The target is serine O-acetyltransferase from Bacillus, an enzyme of cysteine biosynthesis, and the sequence used here may cover just one domain of it. The site is made of loops, where charged and polar side chains surround a few hydrophobic ones. The binder is a nanobody (VHH) of 115 residues, numbered sequentially along the chain rather than by an antibody scheme.

Target sequence: HILYKLDIPLMPRLMSEYAHSKTGIDIHPGAKIDTNFFIDHGTGIVIGQTSIIGKNVKIYQGVTLGALSIKNSNKYNQTEKQRHPTIEDDVTIYAGATILGGDTIIGRGTVIGGNVWVTKSIPSYSKVVNLPNIQIQSSRL

Starting nanobody: QVQLQESGGGLVQPGGSLRLSCAASGSDSIIPRMGWYRQPPGKQREWVATILYRGTTNYADSVKGRFAISRDNAKNTVYLQMNDLKPEDTAVYYCNANTYTESSWGQGTQVTVSS

Here is the predicted structure of the unmutated complex.
Amino acid sequence: HILYKLDIPLMPRLMSEYAHSKTGIDIHPGAKIDTNFFIDHGTGIVIGQTSIIGKNVKIYQGVTLGALSIKNSNKYNQTEKQRHPTIEDDVTIYAGATILGGDTIIGRGTVIGGNVWVTKSIPSYSKVVNLPNIQIQSSRL
Amino acid sequence: QVQLQESGGGLVQPGGSLRLSCAASGSDSIIPRMGWYRQPPGKQREWVATILYRGTTNYADSVKGRFAISRDNAKNTVYLQMNDLKPEDTAVYYCNANTYTESSWGQGTQVTVSS
Repeated sequence: HILYKLDIPLMPRLMSEYAHSKTGIDIHPGAKIDTNFFIDHGTGIVIGQTSIIGKNVKIYQGVTLGALSIKNSNKYNQTEKQRHPTIEDDVTIYAGATILGGDTIIGRGTVIGGNVWVTKSIPSYSKVVNLPNIQIQSSRL
Repeated sequence: QVQLQESGGGLVQPGGSLRLSCAASGSDSIIPRMGWYRQPPGKQREWVATILYRGTTNYADSVKGRFAISRDNAKNTVYLQMNDLKPEDTAVYYCNANTYTESSWGQGTQVTVSS
């Protein structure tokens, strides 16, 4: 397990690129991250520029905090716009989850299950799970 | 549906201060994120500041160090203290509230910074 506590305001762009090269973690230096941010098994993590992350948030490998569609991001006004999610305090985000959009808020104490695709806000103290509908097809001749 | 009422705008000289207020009503649950945007004359609306229910704040670079956002959760009210105002701060200021189901906007309050 690799746990990171990120609270480094000096030269954030350089620090972000260095961390990515060593760990596979891509945290944009513009992201606001509060205290006790933990990354467990931290590889393949992407955190976009306008993300806001509260206290005591834990995330696992392959988690993306991103913007919605490229059509919404190709205008001049996107330089001063909140385009990435807000993660409130005490949220846990399990491996491979994708959370997108500037209007998307993950409420306090919520658990986001693995490989969940979230583009809308989730209330506090929720549990979001992906219940896949797998098909098993056996082939015999 | 959340309804937002801004107040506190007006005419002020450069270097002066104003305090904007925005009261939210019509929500039975907490409002996780509140903030301020502004629309300068002839320009698109731009983000100014955001505050979360538990107090985490963020600011646009153009206002950092001069503006302070705060909220009173008991009154469902967000404030914007604007200090050292400059002519480029002239804009209609809009309150924004984001619940887990909707994004709501106020009608706006005019701030004019002029000699």

All structures and binding changes described here are a computational model's predictions, not observations. Each variant is built from, and compared with, the best design up to that point, called the parent.

## Variant 1: Arg54→Ala

The binder's Arg54, in CDR2, lies against target Asp89 and Arg108, forming a salt bridge with the first while sitting close to the like charge of the second. With the starting design as the baseline, Arg54→Ala raises predicted affinity for the target, and the variant becomes the parent.

Ala54 only grazes target Lys55 and Asp89, and the binder's Thr50 loses a hydrogen bond to target Gln82. Relief from repulsion by Arg108, or from fitting a long side chain here, probably outweighs the lost salt bridge.

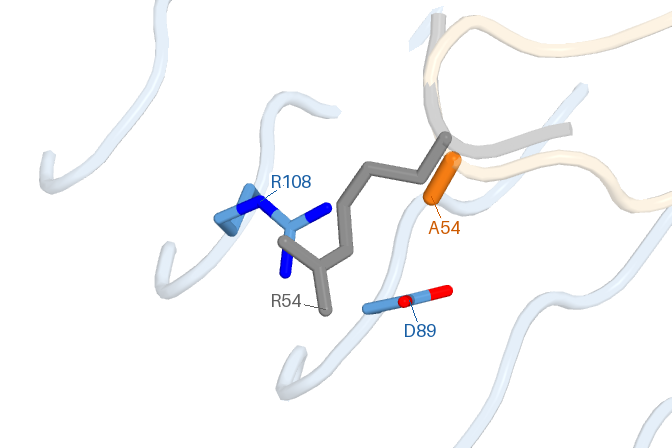
Arg54→Ala beside target Asp89 and Arg108, with the old side chain in gray, the new one in orange and target residues in blue. Each close-up shows one of several predicted models, with close polar atoms joined by dashes; the text follows the consensus of the predictions, so the two can differ.

## Variant 2: Asn58→Leu

Asn58, in the binder's CDR2, rests against target Lys32 and Ile52. Asn58→Leu is worth a look, because it impairs predicted binding to the target. The parent stays.

Leu58 touches the same residues, while the binder's Arg33 loses its packing against target Thr86. The hydrophobic side chain finds no new partner in this parent, though the contacts give little further explanation.

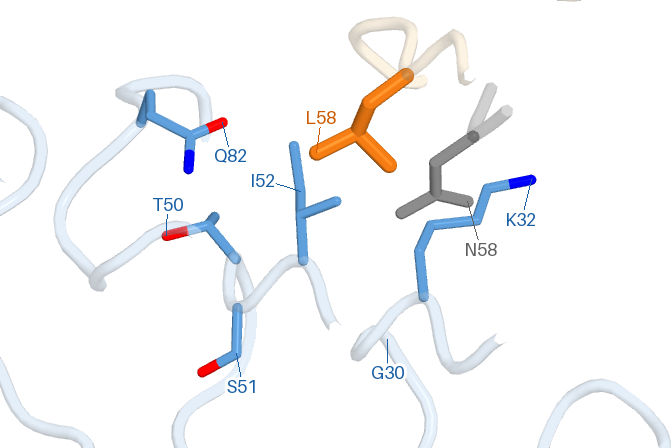
Asn58→Leu with nearby target residues, including Lys32, Thr50 and Ile52.

## Variant 3: Tyr100→Leu

The binder's Tyr100, in CDR3, lies against target Ile105, Gly107, Ser121, Ile122 and Pro123, and hydrogen-bonds to Glu88 and Ser124. Built from the parent, the Tyr100→Leu variant is predicted to be by far the weaker binder, and it is dropped.

The model cannot place this nanobody reliably, so there are no new contacts to read. Leucine keeps hydrophobic character but lacks the flat ring and the hydroxyl, and either loss could matter.

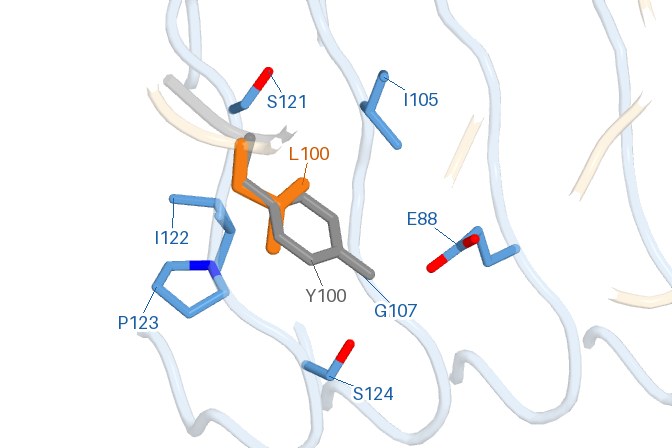
Tyr100→Leu among target Glu88, Ile105, Gly107 and Ser121 to Ser124.

## Variant 4: Tyr100→Phe

This change removes only the hydroxyl from the binder's Tyr100, the residue that hydrogen-bonds to target Glu88 and Ser124. What Tyr100→Phe produces is much weaker predicted binding, so tyrosine stays.

Again no dependable binding arrangement emerges. Since the ring is preserved, the result suggests that aromatic packing is not enough and that the hydroxyl's polar contacts help hold the nanobody in place.

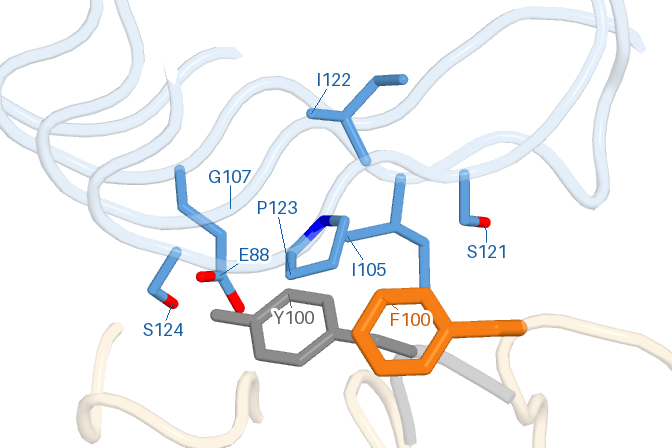
Tyr100→Phe with target Glu88, Ile105, Pro123 and Ser124.

## Variant 5: Pro32→Thr

Pro32, in the binder's CDR1, sits against target Ile105. Relative to the parent, Pro32→Thr sharply lowers predicted affinity and is not kept.

The position of the nanobody on the target becomes uncertain. Proline offers a nonpolar ring to the isoleucine and also restricts its own backbone, so the more flexible, more polar threonine may disturb the shape of CDR1 as well as the contact.

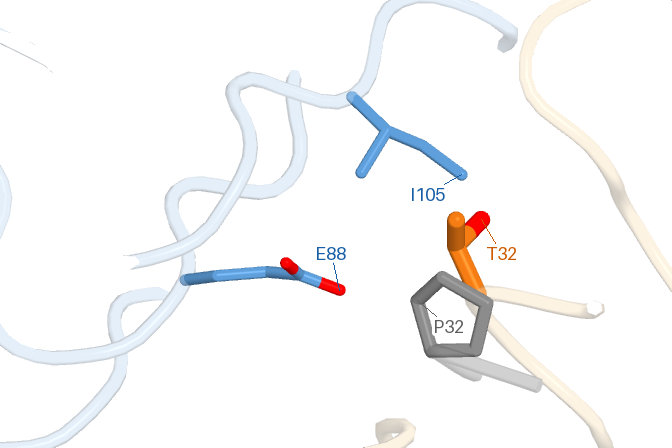
Pro32→Thr near target Glu88 and Ile105.

## Variant 6: Tyr100→Ser

The binder's Tyr100 spans the target surface around Ile105 and Pro123 and bonds to Glu88 and Ser124. Tyr100→Ser bears examining, because it severely impairs predicted binding. The parent is unchanged.

The model settles on no trustworthy complex. Serine has a hydroxyl, but so close to the backbone that it probably cannot reach tyrosine's partners, and it offers almost no surface for packing.

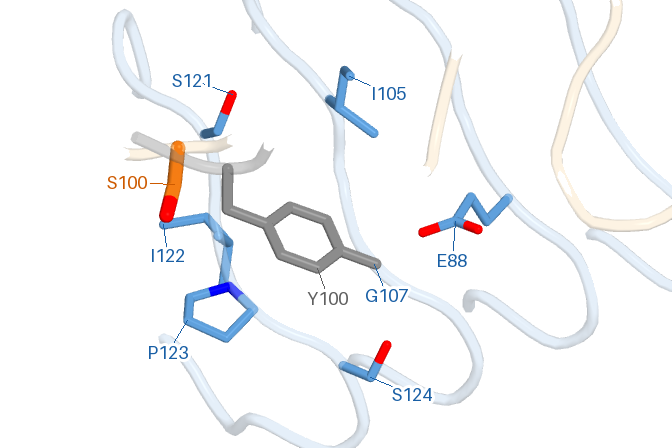
Tyr100→Ser laid onto the parent's pose, with target Glu88, Ile105 and Ser121 to Ser124.

## Variant 7: Tyr100→Met

Here a long, flexible side chain replaces the binder's Tyr100 and its contacts with target Glu88, Ile105, Gly107 and Ser121 to Ser124. Made from the parent, the Tyr100→Met variant is much the weaker binder in the model, and it is set aside.

Its placement is also unreliable. Methionine can adapt to many hydrophobic surfaces but cannot donate a side-chain hydrogen bond. Together, the substitutions here suggest a need for both a ring and a hydroxyl at its far end.

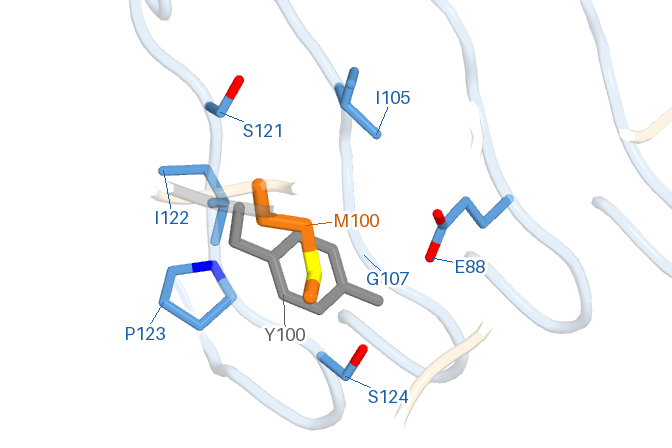
Tyr100→Met with target Glu88, Ile105, Ile122, Pro123 and Ser124.

## Variant 8: Thr57→Trp

Thr57, in the binder's CDR2, makes only glancing contact with target Lys32. Thr57→Trp produces tighter predicted binding, and this variant becomes the parent.

Trp57 lies against Lys32, whose long aliphatic stem and charged tip both suit an aromatic face. The binder's Thr50 also regains its hydrogen bond to target Gln82, and its Asn58 gains one to the backbone of target Gly30. The benefit may come partly from a better seating of CDR2 as a whole.

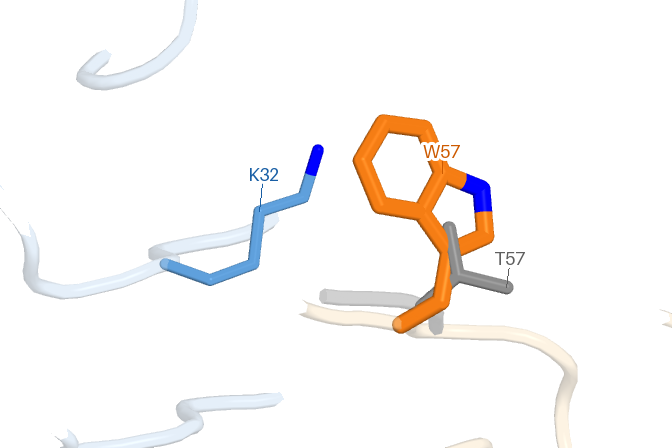
Thr57→Trp beside target Lys32.

## Variant 9: Trp57→Gln

The binder's Trp57 rests on target Lys32. With the new parent as the baseline, Trp57→Gln lowers predicted affinity, so tryptophan is retained.

Gln57 hardly reaches the lysine, and the hydrogen bonds from binder Thr50 to target Gln82 and from binder Asn58 to target Gly30 disappear. Glutamine thus behaves much like threonine, which supports the idea that the large ring helps position its neighbours.

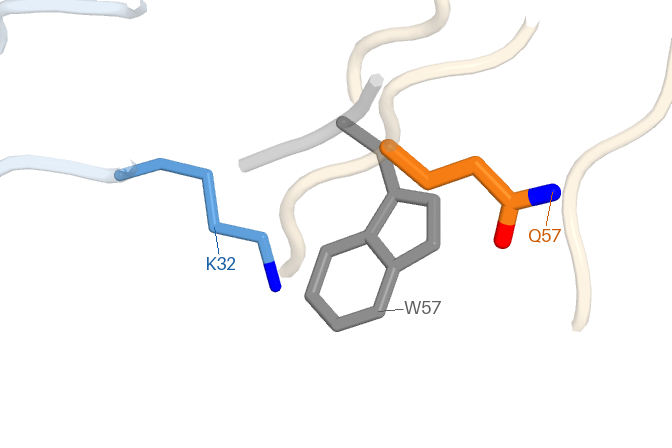
Trp57→Gln beside target Lys32.

## Variant 10: Asn98→Thr

Asn98, in the binder's CDR3, brushes target Asp103 and Ile105. Asn98→Thr is of interest because it leaves predicted binding about where it was. It is not carried forward.

Thr98 makes fuller contact with Ile105, as its methyl group might allow. Meanwhile the binder's Tyr100 gains packing against target Glu88 and loses it against Ile122, so the small rearrangements appear to cancel.

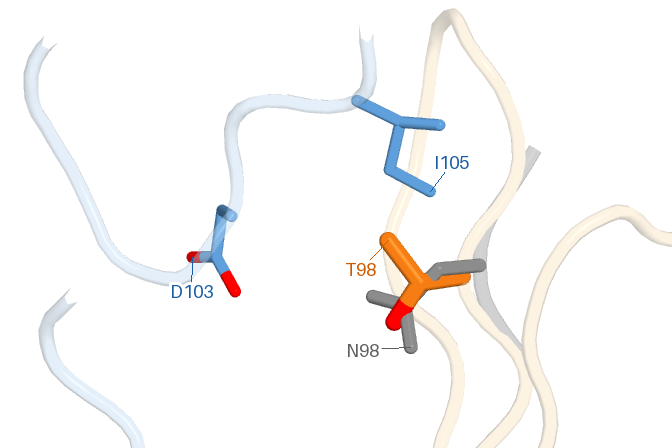
Asn98→Thr near target Asp103 and Ile105.

## Variant 11: Leu52→Asn

The binder's Leu52, in CDR2, nestles against target Ile52 and Thr86. The Leu52→Asn variant, built from the parent, is predicted to be a far weaker binder and is discarded.

Asn52 keeps only faint contact with either residue. The binder's Arg33 and Thr56 also lose packing against target Thr86 and Asp34, respectively. New contacts from binder Tyr37, Trp47 and Tyr53, to target Tyr76, Glu80 and Glu88, do not compensate. A polar amide seems a poor substitute for leucine on this largely nonpolar patch.

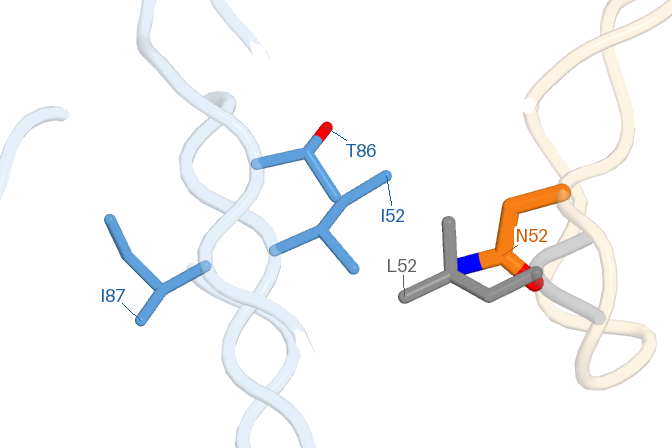
Leu52→Asn with target Ile52, Thr86 and Ile87.

## Variant 12: Thr56→Pro

Thr56, in the binder's CDR2, touches target Lys32, Asp34 and Ile52 and hydrogen-bonds to Asp34. What Thr56→Pro produces is far weaker predicted binding, and the parent stands.

The model finds no convincing way to seat this variant. Proline has neither a hydroxyl nor a backbone NH to donate to Asp34, and its ring may also force CDR2 out of shape.

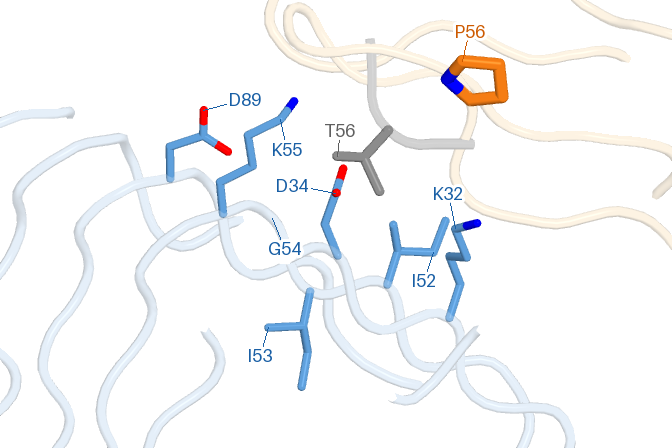
Thr56→Pro laid onto the parent's pose, near target Lys32, Asp34 and Ile52.

## Variant 13: Asn58→Leu

In the current parent, the binder's Asn58 hydrogen-bonds to the backbone of target Gly30 and lies against Lys32 and Ile52. Against this baseline, Asn58→Leu raises predicted affinity, and the variant becomes the parent.

Leu58 gives up the hydrogen bond but adds target Thr50 to its contacts with Lys32 and Ile52. The binder's Tyr100 gains packing against target Glu88, although its Glu46 comes near the like charge of target Glu80. The same change was unfavorable in variant 2, whose parent differed only in having threonine at binder position 57. Trp57 plausibly positions the loop so that leucine fits more fully, which shows why a change can deserve retesting after a neighbour is altered.

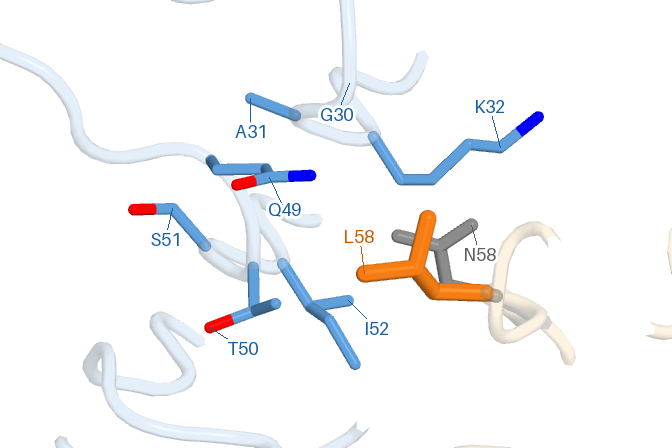
Asn58→Leu with target Gly30, Lys32, Thr50 and Ile52.

## Variant 14: Thr56→Asn

The binder's Thr56 hydrogen-bonds to target Asp34 and also rests against it, Lys32 and Ile52. Thr56→Asn is worth noting, because it hardly moves predicted binding. Threonine stays.

Asn56 keeps the hydrogen bond without the packing. Target Lys32 gains contact with binder Trp57 and loses it with Leu58, while binder Arg33 loses packing against target Thr86. Set beside the proline result, this suggests that bonding to Asp34 and an undistorted backbone matter more than threonine's exact shape.

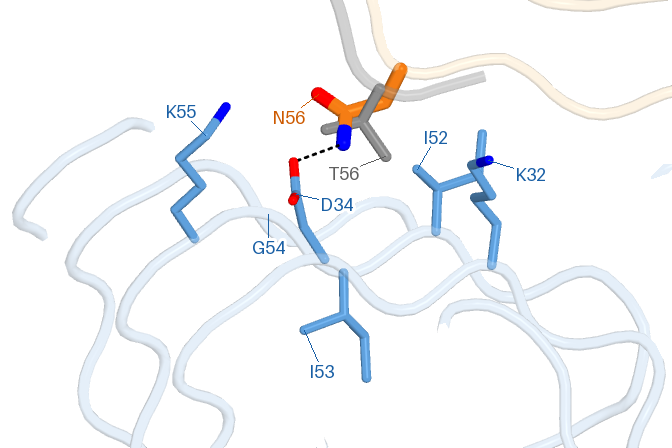
Thr56→Asn near target Lys32, Asp34 and Ile52.

## Variant 15: Arg33→Leu

Arg33, in the binder's CDR1, lies along target Thr86 and Ile105 and hydrogen-bonds to Thr86 and the backbone of Gly102. Built from the parent, the Arg33→Leu variant is computed to be much the weaker binder and is not kept.

Leu33 still touches Thr86 and Ile105, but the hydrogen bonds are gone. Binder Thr50 loses packing against target Gln82, while binder Glu46 and Trp57 pick up contacts with target Thr79 and Lys32. Arginine's polar tip is the likely missing piece, and its charge may also suit nearby target Asp103, a salt-bridge partner in the starting design.

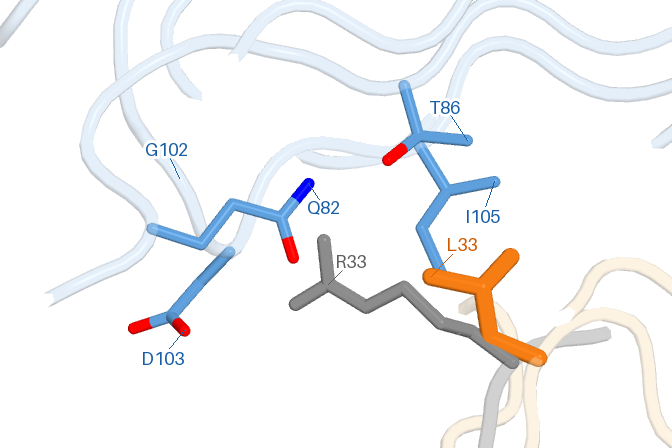
Arg33→Leu with target Thr86, Gly102, Asp103 and Ile105.

## Variant 16: Leu58→Lys

The binder's Leu58 sits against target Lys32, Thr50 and Ile52. Leu58→Lys produces essentially unaltered predicted binding, and leucine remains.

Lys58 keeps contact with Lys32 and hydrogen-bonds to the target backbone at Gly30 and Gln49. Binder Trp47 shifts its packing from target Lys81 and Gln82 to Glu80, and binder Glu46 is no longer close to that glutamate. The polar gains appear to balance the lost nonpolar contact.

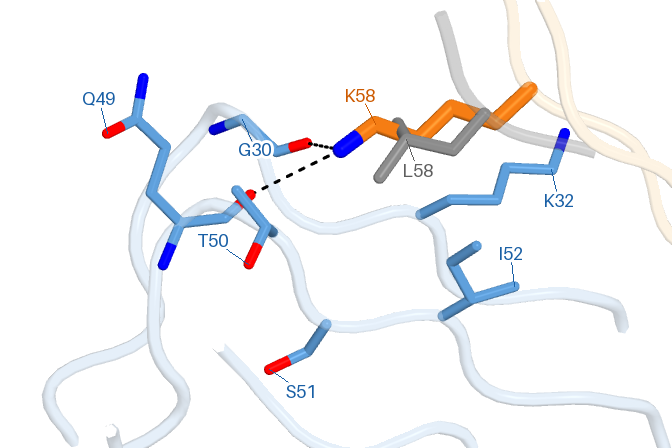
Leu58→Lys with target Gly30, Lys32, Gln49, Thr50 and Ile52.

## Variant 17: Ala54→Val

The binder's Ala54 just skims target Lys55 and Asp89. With the parent as the baseline, Ala54→Val greatly lowers predicted affinity, so alanine stays.

Val54 makes no consistent contact with the target. Binder Arg33 and Thr56 lose packing against target Thr86 and Asp34, although binder Trp57 gains contact with target Lys32. The contacts do not fully explain so large a drop; valine's branching next to the backbone may distort this part of CDR2.

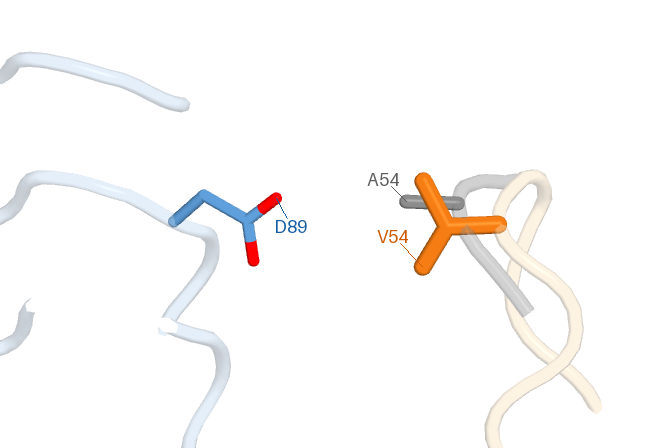
Ala54→Val near target Asp89.

## Variant 18: Leu52→Glu

This change puts a negative charge in place of the binder's Leu52, which lies against target Ile52 and Thr86. Leu52→Glu merits attention because it severely impairs predicted binding, and it is not adopted.

No reliable complex is predicted. Burying a carboxylate against that surface should be costly, and nearby target Glu88 may add repulsion. As with asparagine, the result points to a need for hydrophobic contact here.

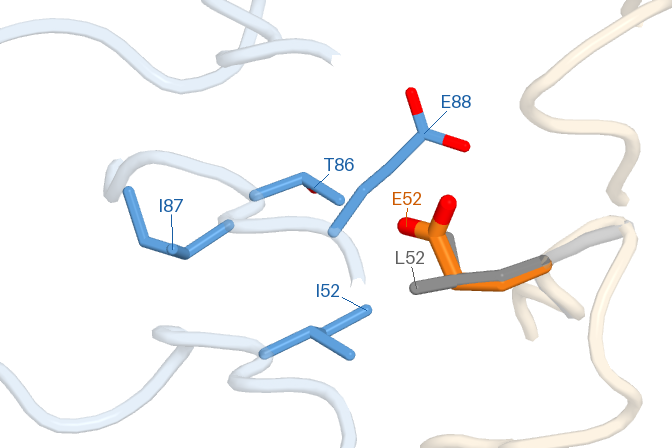
Leu52→Glu laid onto the parent's pose, with target Ile52, Thr86, Ile87 and Glu88.

## The resulting design

The best design is variant 13, carrying Arg54→Ala + Thr57→Trp + Asn58→Leu, all in CDR2. It is predicted to bind far better than the starting nanobody, and its interface is modelled with confidence.

Final nanobody: QVQLQESGGGLVQPGGSLRLSCAASGSDSIIPRMGWYRQPPGKQREWVATILYAGTWLYADSVKGRFAISRDNAKNTVYLQMNDLKPEDTAVYYCNANTYTESSWGQGTQVTVSS

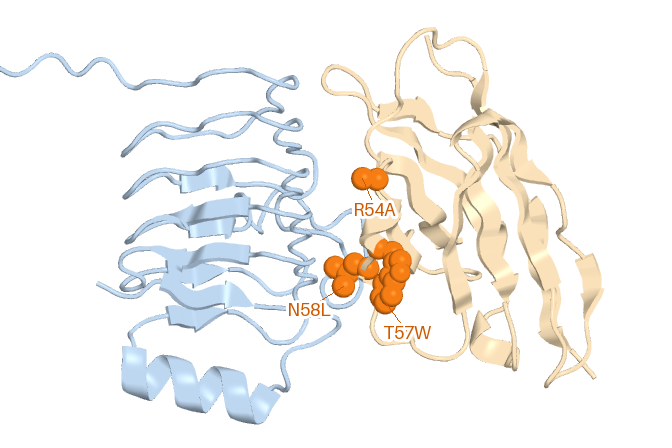
The whole final complex, with the target in pale blue, the binder in pale orange and the side chains that differ from the start as orange spheres.

## What the target wants from a binder

The predictions favor tyrosine at binder position 100, with its ring against target Ile105 and Ser121 to Pro123 and its hydroxyl available to Glu88 and Ser124. In CDR1 they favor Pro32 against target Ile105, and Arg33 bonding to target Thr86 and Gly102. In CDR2 they favor hydrophobic Leu52 on target Ile52 and Thr86, and a hydrogen-bond donor, threonine or asparagine, at binder position 56 facing target Asp34. The binder's Trp47, Thr50 and Ser62 add contacts with target Glu80 to Gln82, though none was varied.

Alanine is favored at binder position 54 and tryptophan at 57. The tryptophan's contact with target Lys32 is not steady in the final design, so its role may be partly to shape the loop. With it in place, binder position 58 takes leucine or lysine about equally well, and position 98 accepts asparagine or threonine.

The predictions argue against replacing the binder's Tyr100, even with phenylalanine, and against losing the ring of Pro32 or the polar tip of Arg33. They also disfavor a polar or acidic side chain at binder position 52, arginine or valine at 54, and proline at 56.